Engineer: What is the target, and where does the binder sit?

Analyst: It is a biotin-requiring enzyme from Roseovarius lutimaris, possibly just one domain. The site is mostly strands with adjoining loops, and an 87-residue minibinder lays its second strand along it. Every structure and outcome here comes from computational prediction, not measurement.

Engineer: The target sequence is: MVGTFYSRPSPDEPEFVSVGTQVEIGTPVCIIEVTKLFTTIESTKAGTVKAILAEDGQLVDYGQALFVID

The starting binder is: GPKYYGNVQMEKPLKDGSSIFYVFSFAVDDDKEELKEALREMLRKVREGEAKPVGVVARAEEGGNYEDVLEEMPEEFREKILKIIRQ

The two are predicted to dock like this:
């Protein structure tokens, strides 16, 4: 299944997180769009964003790693 | 648009204490067999990747009902799927 990864809430807004950002459970990290349905993805782990493995606007497939949180 | 759709967050813990996050996405028209196959694939990814579902958005348009489709699946799959989509 293919969706679109968005790293920010809209083109005029800052990114949800960057590498090095400290997140808590519930911190929004990206939006995934499937067929014009937009879902905000939240961290389910408190920690530091170690890596962001997709770029804003990138098509992402199921099973594709998106974040590493430490 | 699709009748059934969702994003299922998956977490794979690593030995060093970090976690990799994946998302399993599906969008299915009003086709029960296609929805069953998508749900079977979700379970297969959980099992094969040693990943755990940690955040789920699963929705249906008006008239859609996951439970009707799940009743046609073996009970072992149904219970596991319900635990995932009803978190």

Each candidate is compared with the incumbent, the best design so far. What does Ser25→Pro do, in the binder's second strand? The serine grazes target Met1, Ile32, Val34 and Tyr62.

Analyst: It is predicted to be helpful and becomes the incumbent. Pro25 rests against target Val2, Val60 and Asp61, while binder Val23 gains contact with target Ile32 and a backbone hydrogen bond to target Gln64. Some packing is lost elsewhere, but the rigid ring may seat the strand better.

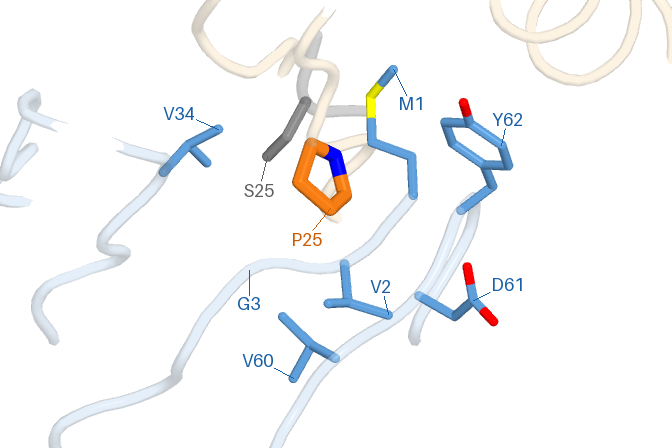
Ser25→Pro, with the old side chain gray, the new orange, and target residues including Val2, Val60 and Asp61 blue. These views use one predicted model apiece and draw its polar contacts as dashes; the text goes by what most predictions agree on, which may be fewer bonds.

Engineer: And Val57→Phe, where the third strand meets target Leu37 and Thr39?

Analyst: Predicted to be very harmful. Phenylalanine only brushes Thr39, and the backbone bond to target Gln64 disappears, suggesting the ring is too bulky.

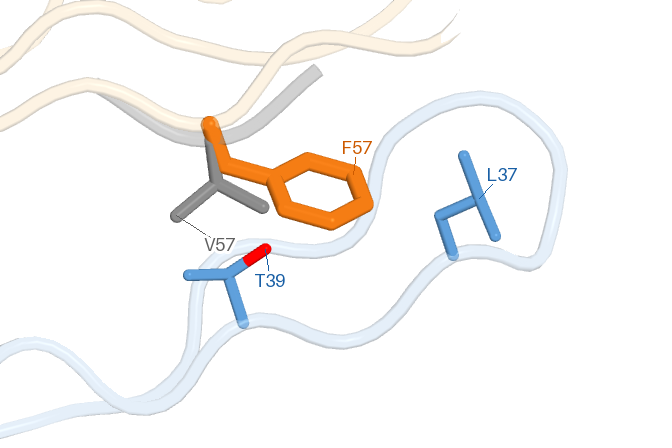
Val57→Phe beside target Leu37 and Thr39.

Engineer: Second-strand Ala27 lightly touches target Met1, Val34 and Thr35. What about Ala27→Thr?

Analyst: On this incumbent it is predicted to be highly deleterious. No reliable binding arrangement emerges, and those faint contacts don't explain why.

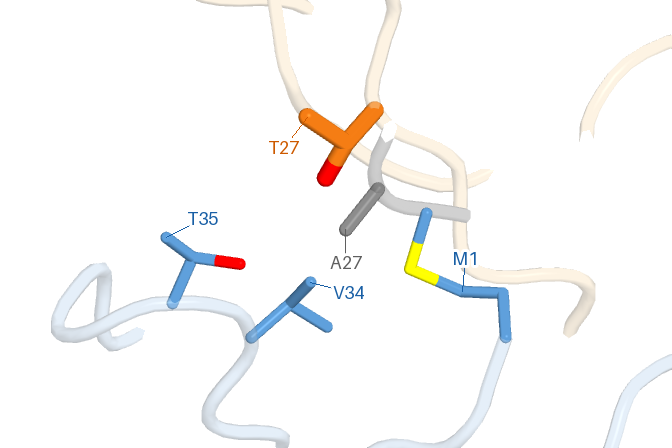
Ala27→Thr near target Met1, Val34 and Thr35.

Engineer: Its neighbor Phe26 skims target Met1, Val34 and Tyr62. How does Phe26→Ala fare?

Analyst: It is predicted to diminish binding sharply. Alanine keeps no consistent contact, and the bond to target Gln64 goes. The ring may help hold the strand in position.

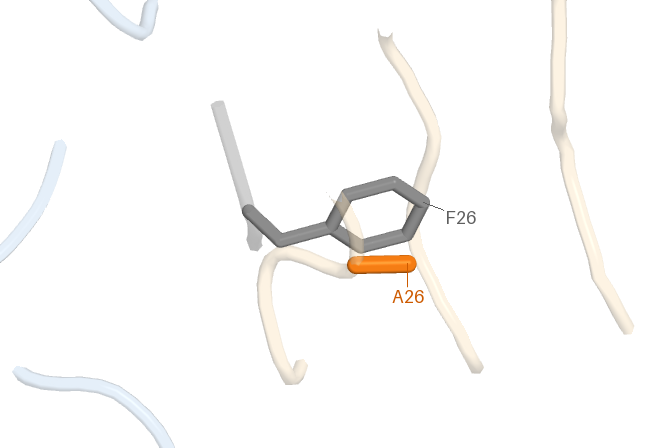
Phe26→Ala, with the old binder overlaid on the new pose and no target residue near enough to draw.

Engineer: What of Pro2→Thr, in a loop resting on target Thr35?

Analyst: That replacement is predicted to be severely damaging. Threonine finds no lasting contact, perhaps because the loop needs proline's stiffness.

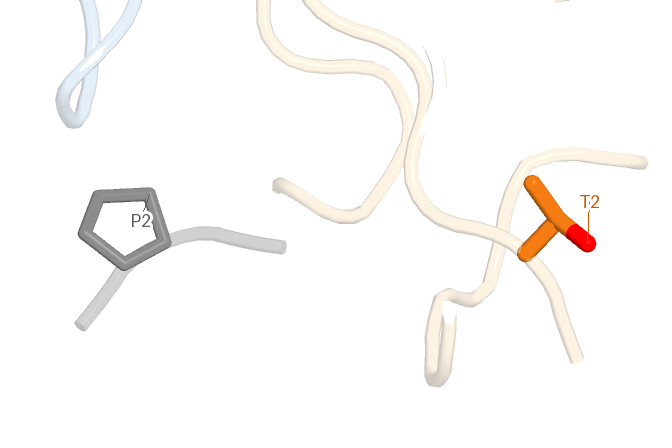
Pro2→Thr, with the old binder superimposed on the new pose and no target residue in drawing range.

Engineer: Second-strand Ile20 just reaches target Ala65, Phe67 and Val68. Ile20→Ala?

Analyst: A strongly harmful effect is predicted, with the binder's placement uncertain. Isoleucine's bulk and preference for strands may matter more than its contacts suggest.

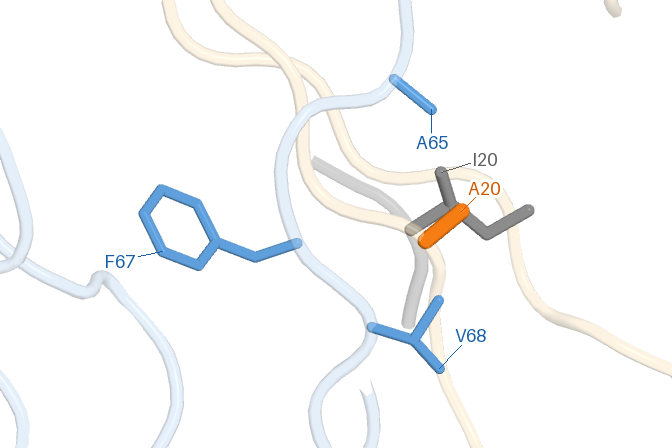
Ile20→Ala with target Ala65, Phe67 and Val68.

Engineer: Take Ser18→Arg, Phe24→Asn and Arg59→Met together. On the second strand, Ser18 meets target Asp70 and Phe24 meets target Tyr62; third-strand Arg59 grazes target Lys36 and Leu37.

Analyst: This candidate is predicted to be very deleterious and yields no dependable complex. Lost aromatic packing could contribute, but the replacements can't be separated.

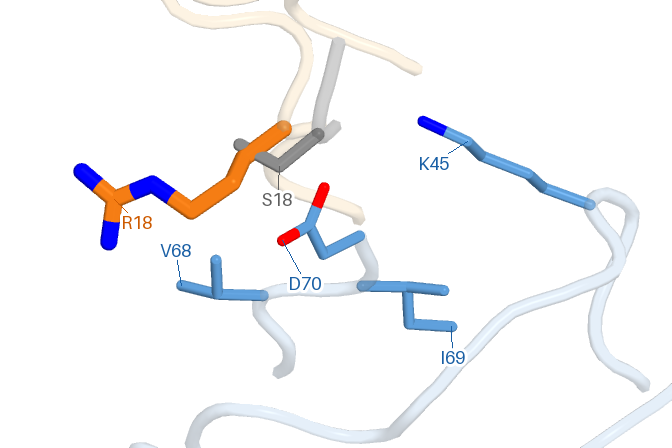
Ser18→Arg with target Lys45, Val68, Ile69 and Asp70.

Engineer: And Phe24→Arg alone, at that contact with target Tyr62?

Analyst: It is predicted to diminish binding greatly, leaving the docking unresolved. A flexible, charged chain probably substitutes poorly for ring-against-ring packing here.

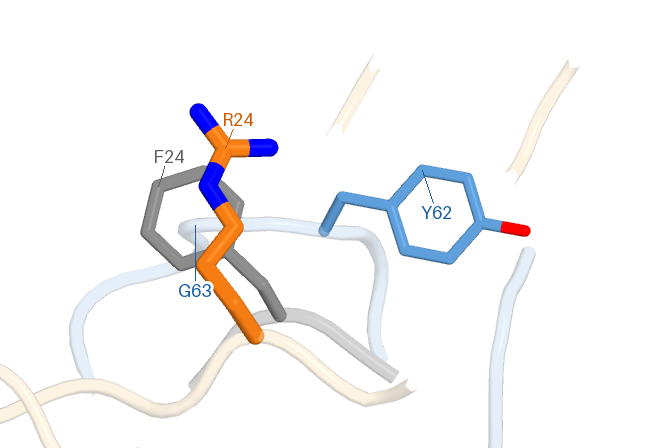
Phe24→Arg beside target Tyr62 and Gly63.

Engineer: What about Tyr5→Val, Ser19→Pro and Ile20→Leu? First-strand Tyr5 covers target Thr35, Lys36 and Leu37. Binder Ser19 touches target Lys45 and pairs backbones with target Ile69, while Ile20 has its light contacts.

Analyst: Together they are predicted to be highly damaging, with no trustworthy placement. Proline lacks the amide hydrogen used in strand pairing, making it a plausible but unproven cause.

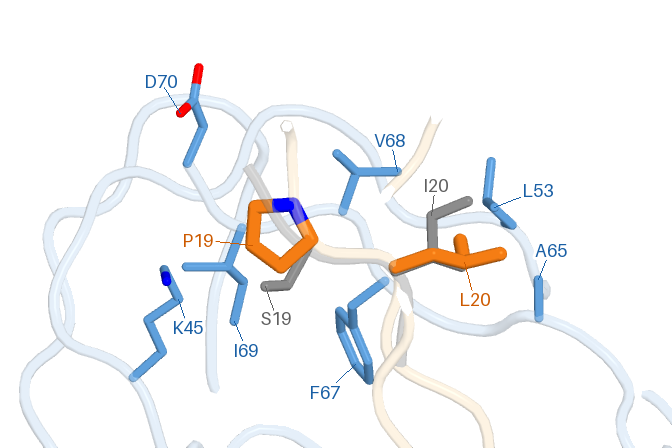
Ser19→Pro and Ile20→Leu near target Lys45, Phe67, Val68 and Ile69.

Engineer: Consider Tyr5→Asp, Gln9→Val and Phe21→Trp. Tyr5 covers that same patch, and first-strand Gln9 meets target Ile41. Binder Phe21 lies against target Lys45 and Ile69, pairing backbones with target Leu66 and Phe67.

Analyst: The combination is predicted to be severely harmful, and no clear complex emerges. Tryptophan may crowd the paired strands, or aspartate may spoil the packing; neither is isolated.

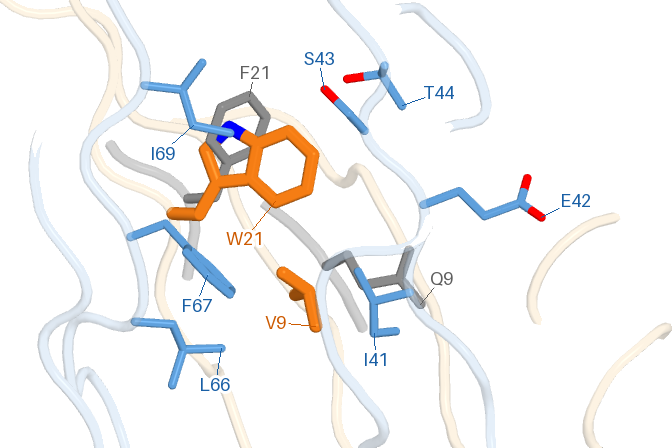
Phe21→Trp and Gln9→Val near target Ile41, Leu66, Phe67 and Ile69.

Engineer: Binder Val23 contacts target Ile32 and Leu66, with backbone bonds to target Gly63 and Gln64. What does Val23→Tyr do?

Analyst: It is predicted to be deleterious. Tyrosine reaches target Ile41, Leu66 and Phe67 but keeps only the Gly63 bond, and binder Gln9 loses target Ile41. The larger ring seems to disturb the pairing.

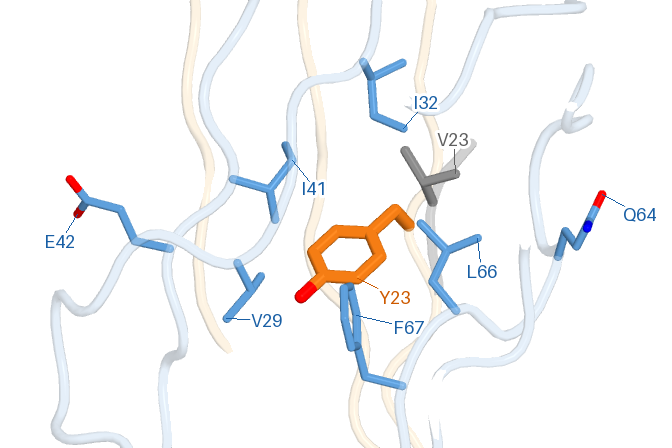
Val23→Tyr among target Ile32, Ile41, Leu66 and Phe67.

Engineer: How about Ser18→Asp, where serine meets target Asp70?

Analyst: Predicted to be very damaging, without a reliable pose. The two acids may repel, though the candidate containing arginine here also fares badly, so small size could matter too.

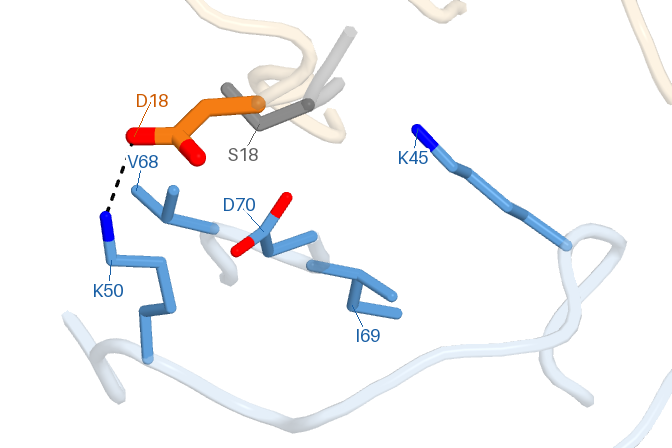
Ser18→Asp near target Lys45, Lys50 and Asp70.

Engineer: Glu61, in a binder loop, forms a salt bridge with target Lys36. And Glu61→Gln?

Analyst: That is predicted to diminish binding. Glutamine holds no stable contact, and binder Val23 loses target Ile32. Since the side chains are similar in size, the missing charge is the likely cause.

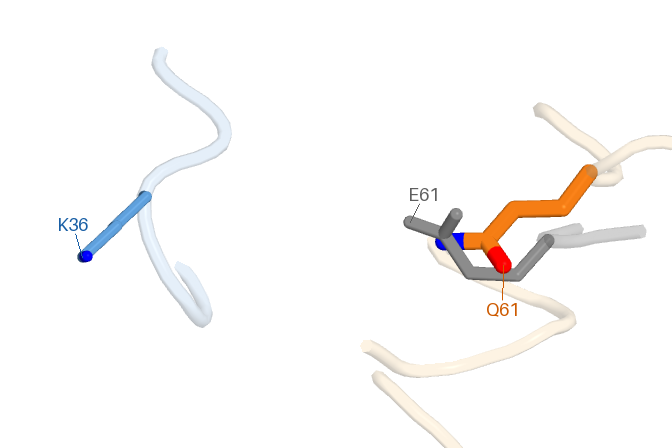
Glu61→Gln with target Lys36.

Engineer: What of Ser19→Ala, Ile20→Val and Tyr22→Asp? The serine adjoins target Lys45 and Ile69, the isoleucine skims target Ala65, Phe67 and Val68, and the tyrosine covers target Gly63, Gln64 and Ala65.

Analyst: They are predicted to be strongly deleterious, and the binder's position becomes uncertain. Trading an aromatic cover for a charge may hurt, though any of the three could contribute.

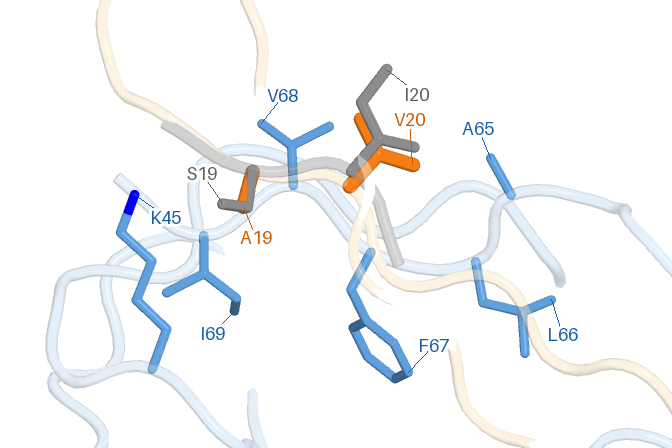
Ser19→Ala and Ile20→Val near target Lys45, Ala65, Phe67 and Ile69.

Engineer: Ala38, on the binder's first helix, touches target Tyr62. How does Ala38→Leu fare?

Analyst: It is predicted to boost binding and joins Pro25 in the incumbent. Leu38 lies against Tyr62 and adds a hydrogen bond to it from its backbone. The longer hydrophobic chain probably cradles the ring better.

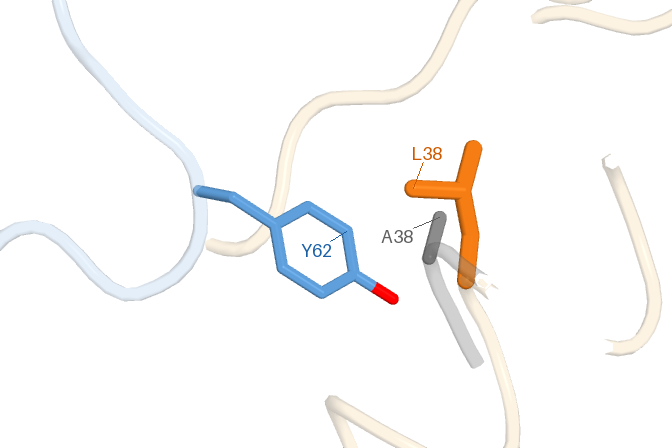
Ala38→Leu beside target Tyr62.

Engineer: Take Gln9→Phe, Ala27→Thr and Glu41→Asp. In this incumbent, the glutamine meets target Ile41, the alanine grazes target Val34 and Thr35, and the glutamate, on the first helix, touches target Tyr62.

Analyst: The set is predicted to be beneficial, and all three carry forward. Binder Phe9 rests on target Ile41, binder Asp41 hydrogen-bonds to target Tyr62, and Thr27 makes only faint contact. Binder Asn7 trades its hydrogen bond to target Thr39 for packing against target Ile32. Hydrophobic cover and the new bond may explain the gain, but neither is isolated. Thr27 alone is predicted to be very harmful on the earlier incumbent, so its effect may depend on context.

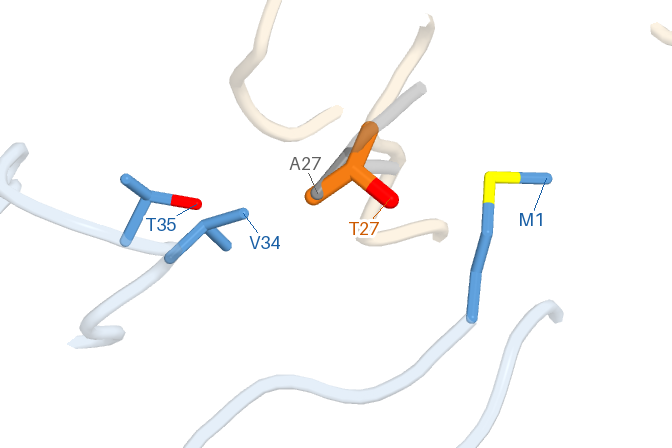
Ala27→Thr with target Met1, Val34 and Thr35.

Engineer: Binder Phe21 now lies against target Lys45, Phe67 and Ile69, still pairing backbones. Phe21→Val?

Analyst: Predicted to be highly harmful, with no convincing placement. Valine suits strands but is probably too short to fill the ring's space.

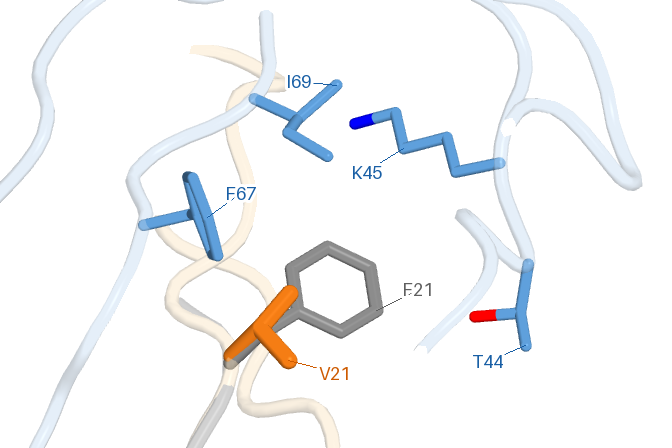
Phe21→Val near target Thr44, Lys45, Phe67 and Ile69.

Engineer: And Ser19→Asp, where serine touches target Lys45 and pairs with target Ile69?

Analyst: It is predicted to be damaging. Aspartate keeps both contacts and adds a salt bridge to target Lys45, but binder Phe21 loses that lysine and binder Tyr5 loses target Lys36. The bridge may draw the lysine away from more useful packing.

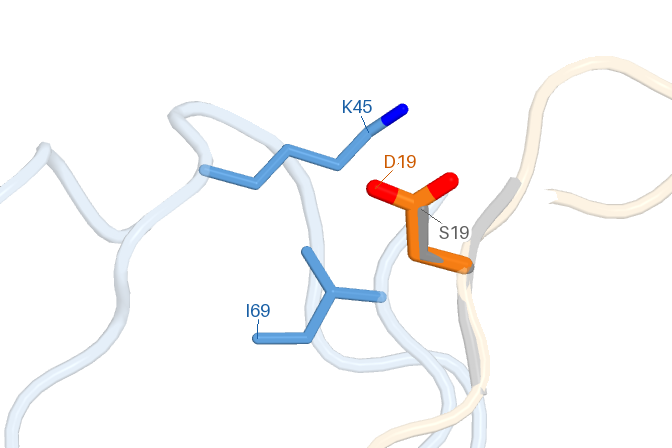
Ser19→Asp beside target Lys45 and Ile69.

Engineer: Which design is best overall?

Analyst: The one carrying Gln9→Phe, Ser25→Pro, Ala27→Thr, Ala38→Leu and Glu41→Asp. Together these are predicted to be highly advantageous over the start, with a confidently modelled interface.

Its sequence is: GPKYYGNVFMEKPLKDGSSIFYVFPFTVDDDKEELKELLRDMLRKVREGEAKPVGVVARAEEGGNYEDVLEEMPEEFREKILKIIRQ

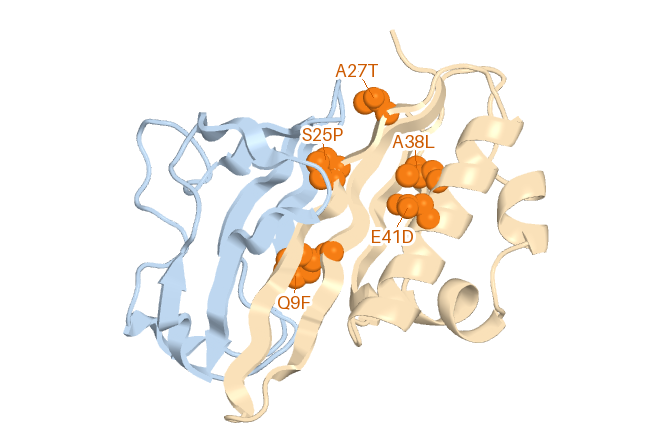
The final complex, with the target pale blue, the binder pale orange, and side chains differing from the start as orange spheres.

Engineer: What does this target want from a binder?

Analyst: The predictions favor a strand whose positions 19, 21 and 23 pair with the target backbone between Gly63 and Ile69. They prefer small, neutral serines at binder positions 18 and 19, isoleucine at 20, phenylalanine at 21, 24 and 26, compact valine at 23 and proline at 25.

Around target Tyr62, they favor hydrophobic Leu38, accompanied by hydrogen-bonding Asp41. On the flank, binder Pro2, Tyr5 and Val57 cover the target from Val34 to Thr39, binder Phe9 covers target Ile41, and an acid at binder 61 meets target Lys36. The separate contributions of Tyr5, Phe9 and Asp41 remain uncertain.

The predictions disfavor large rings at binder positions 23 and 57, shrinking 20, 21 or 26, and adding charge at 18, 19 or 24, even where a salt bridge forms.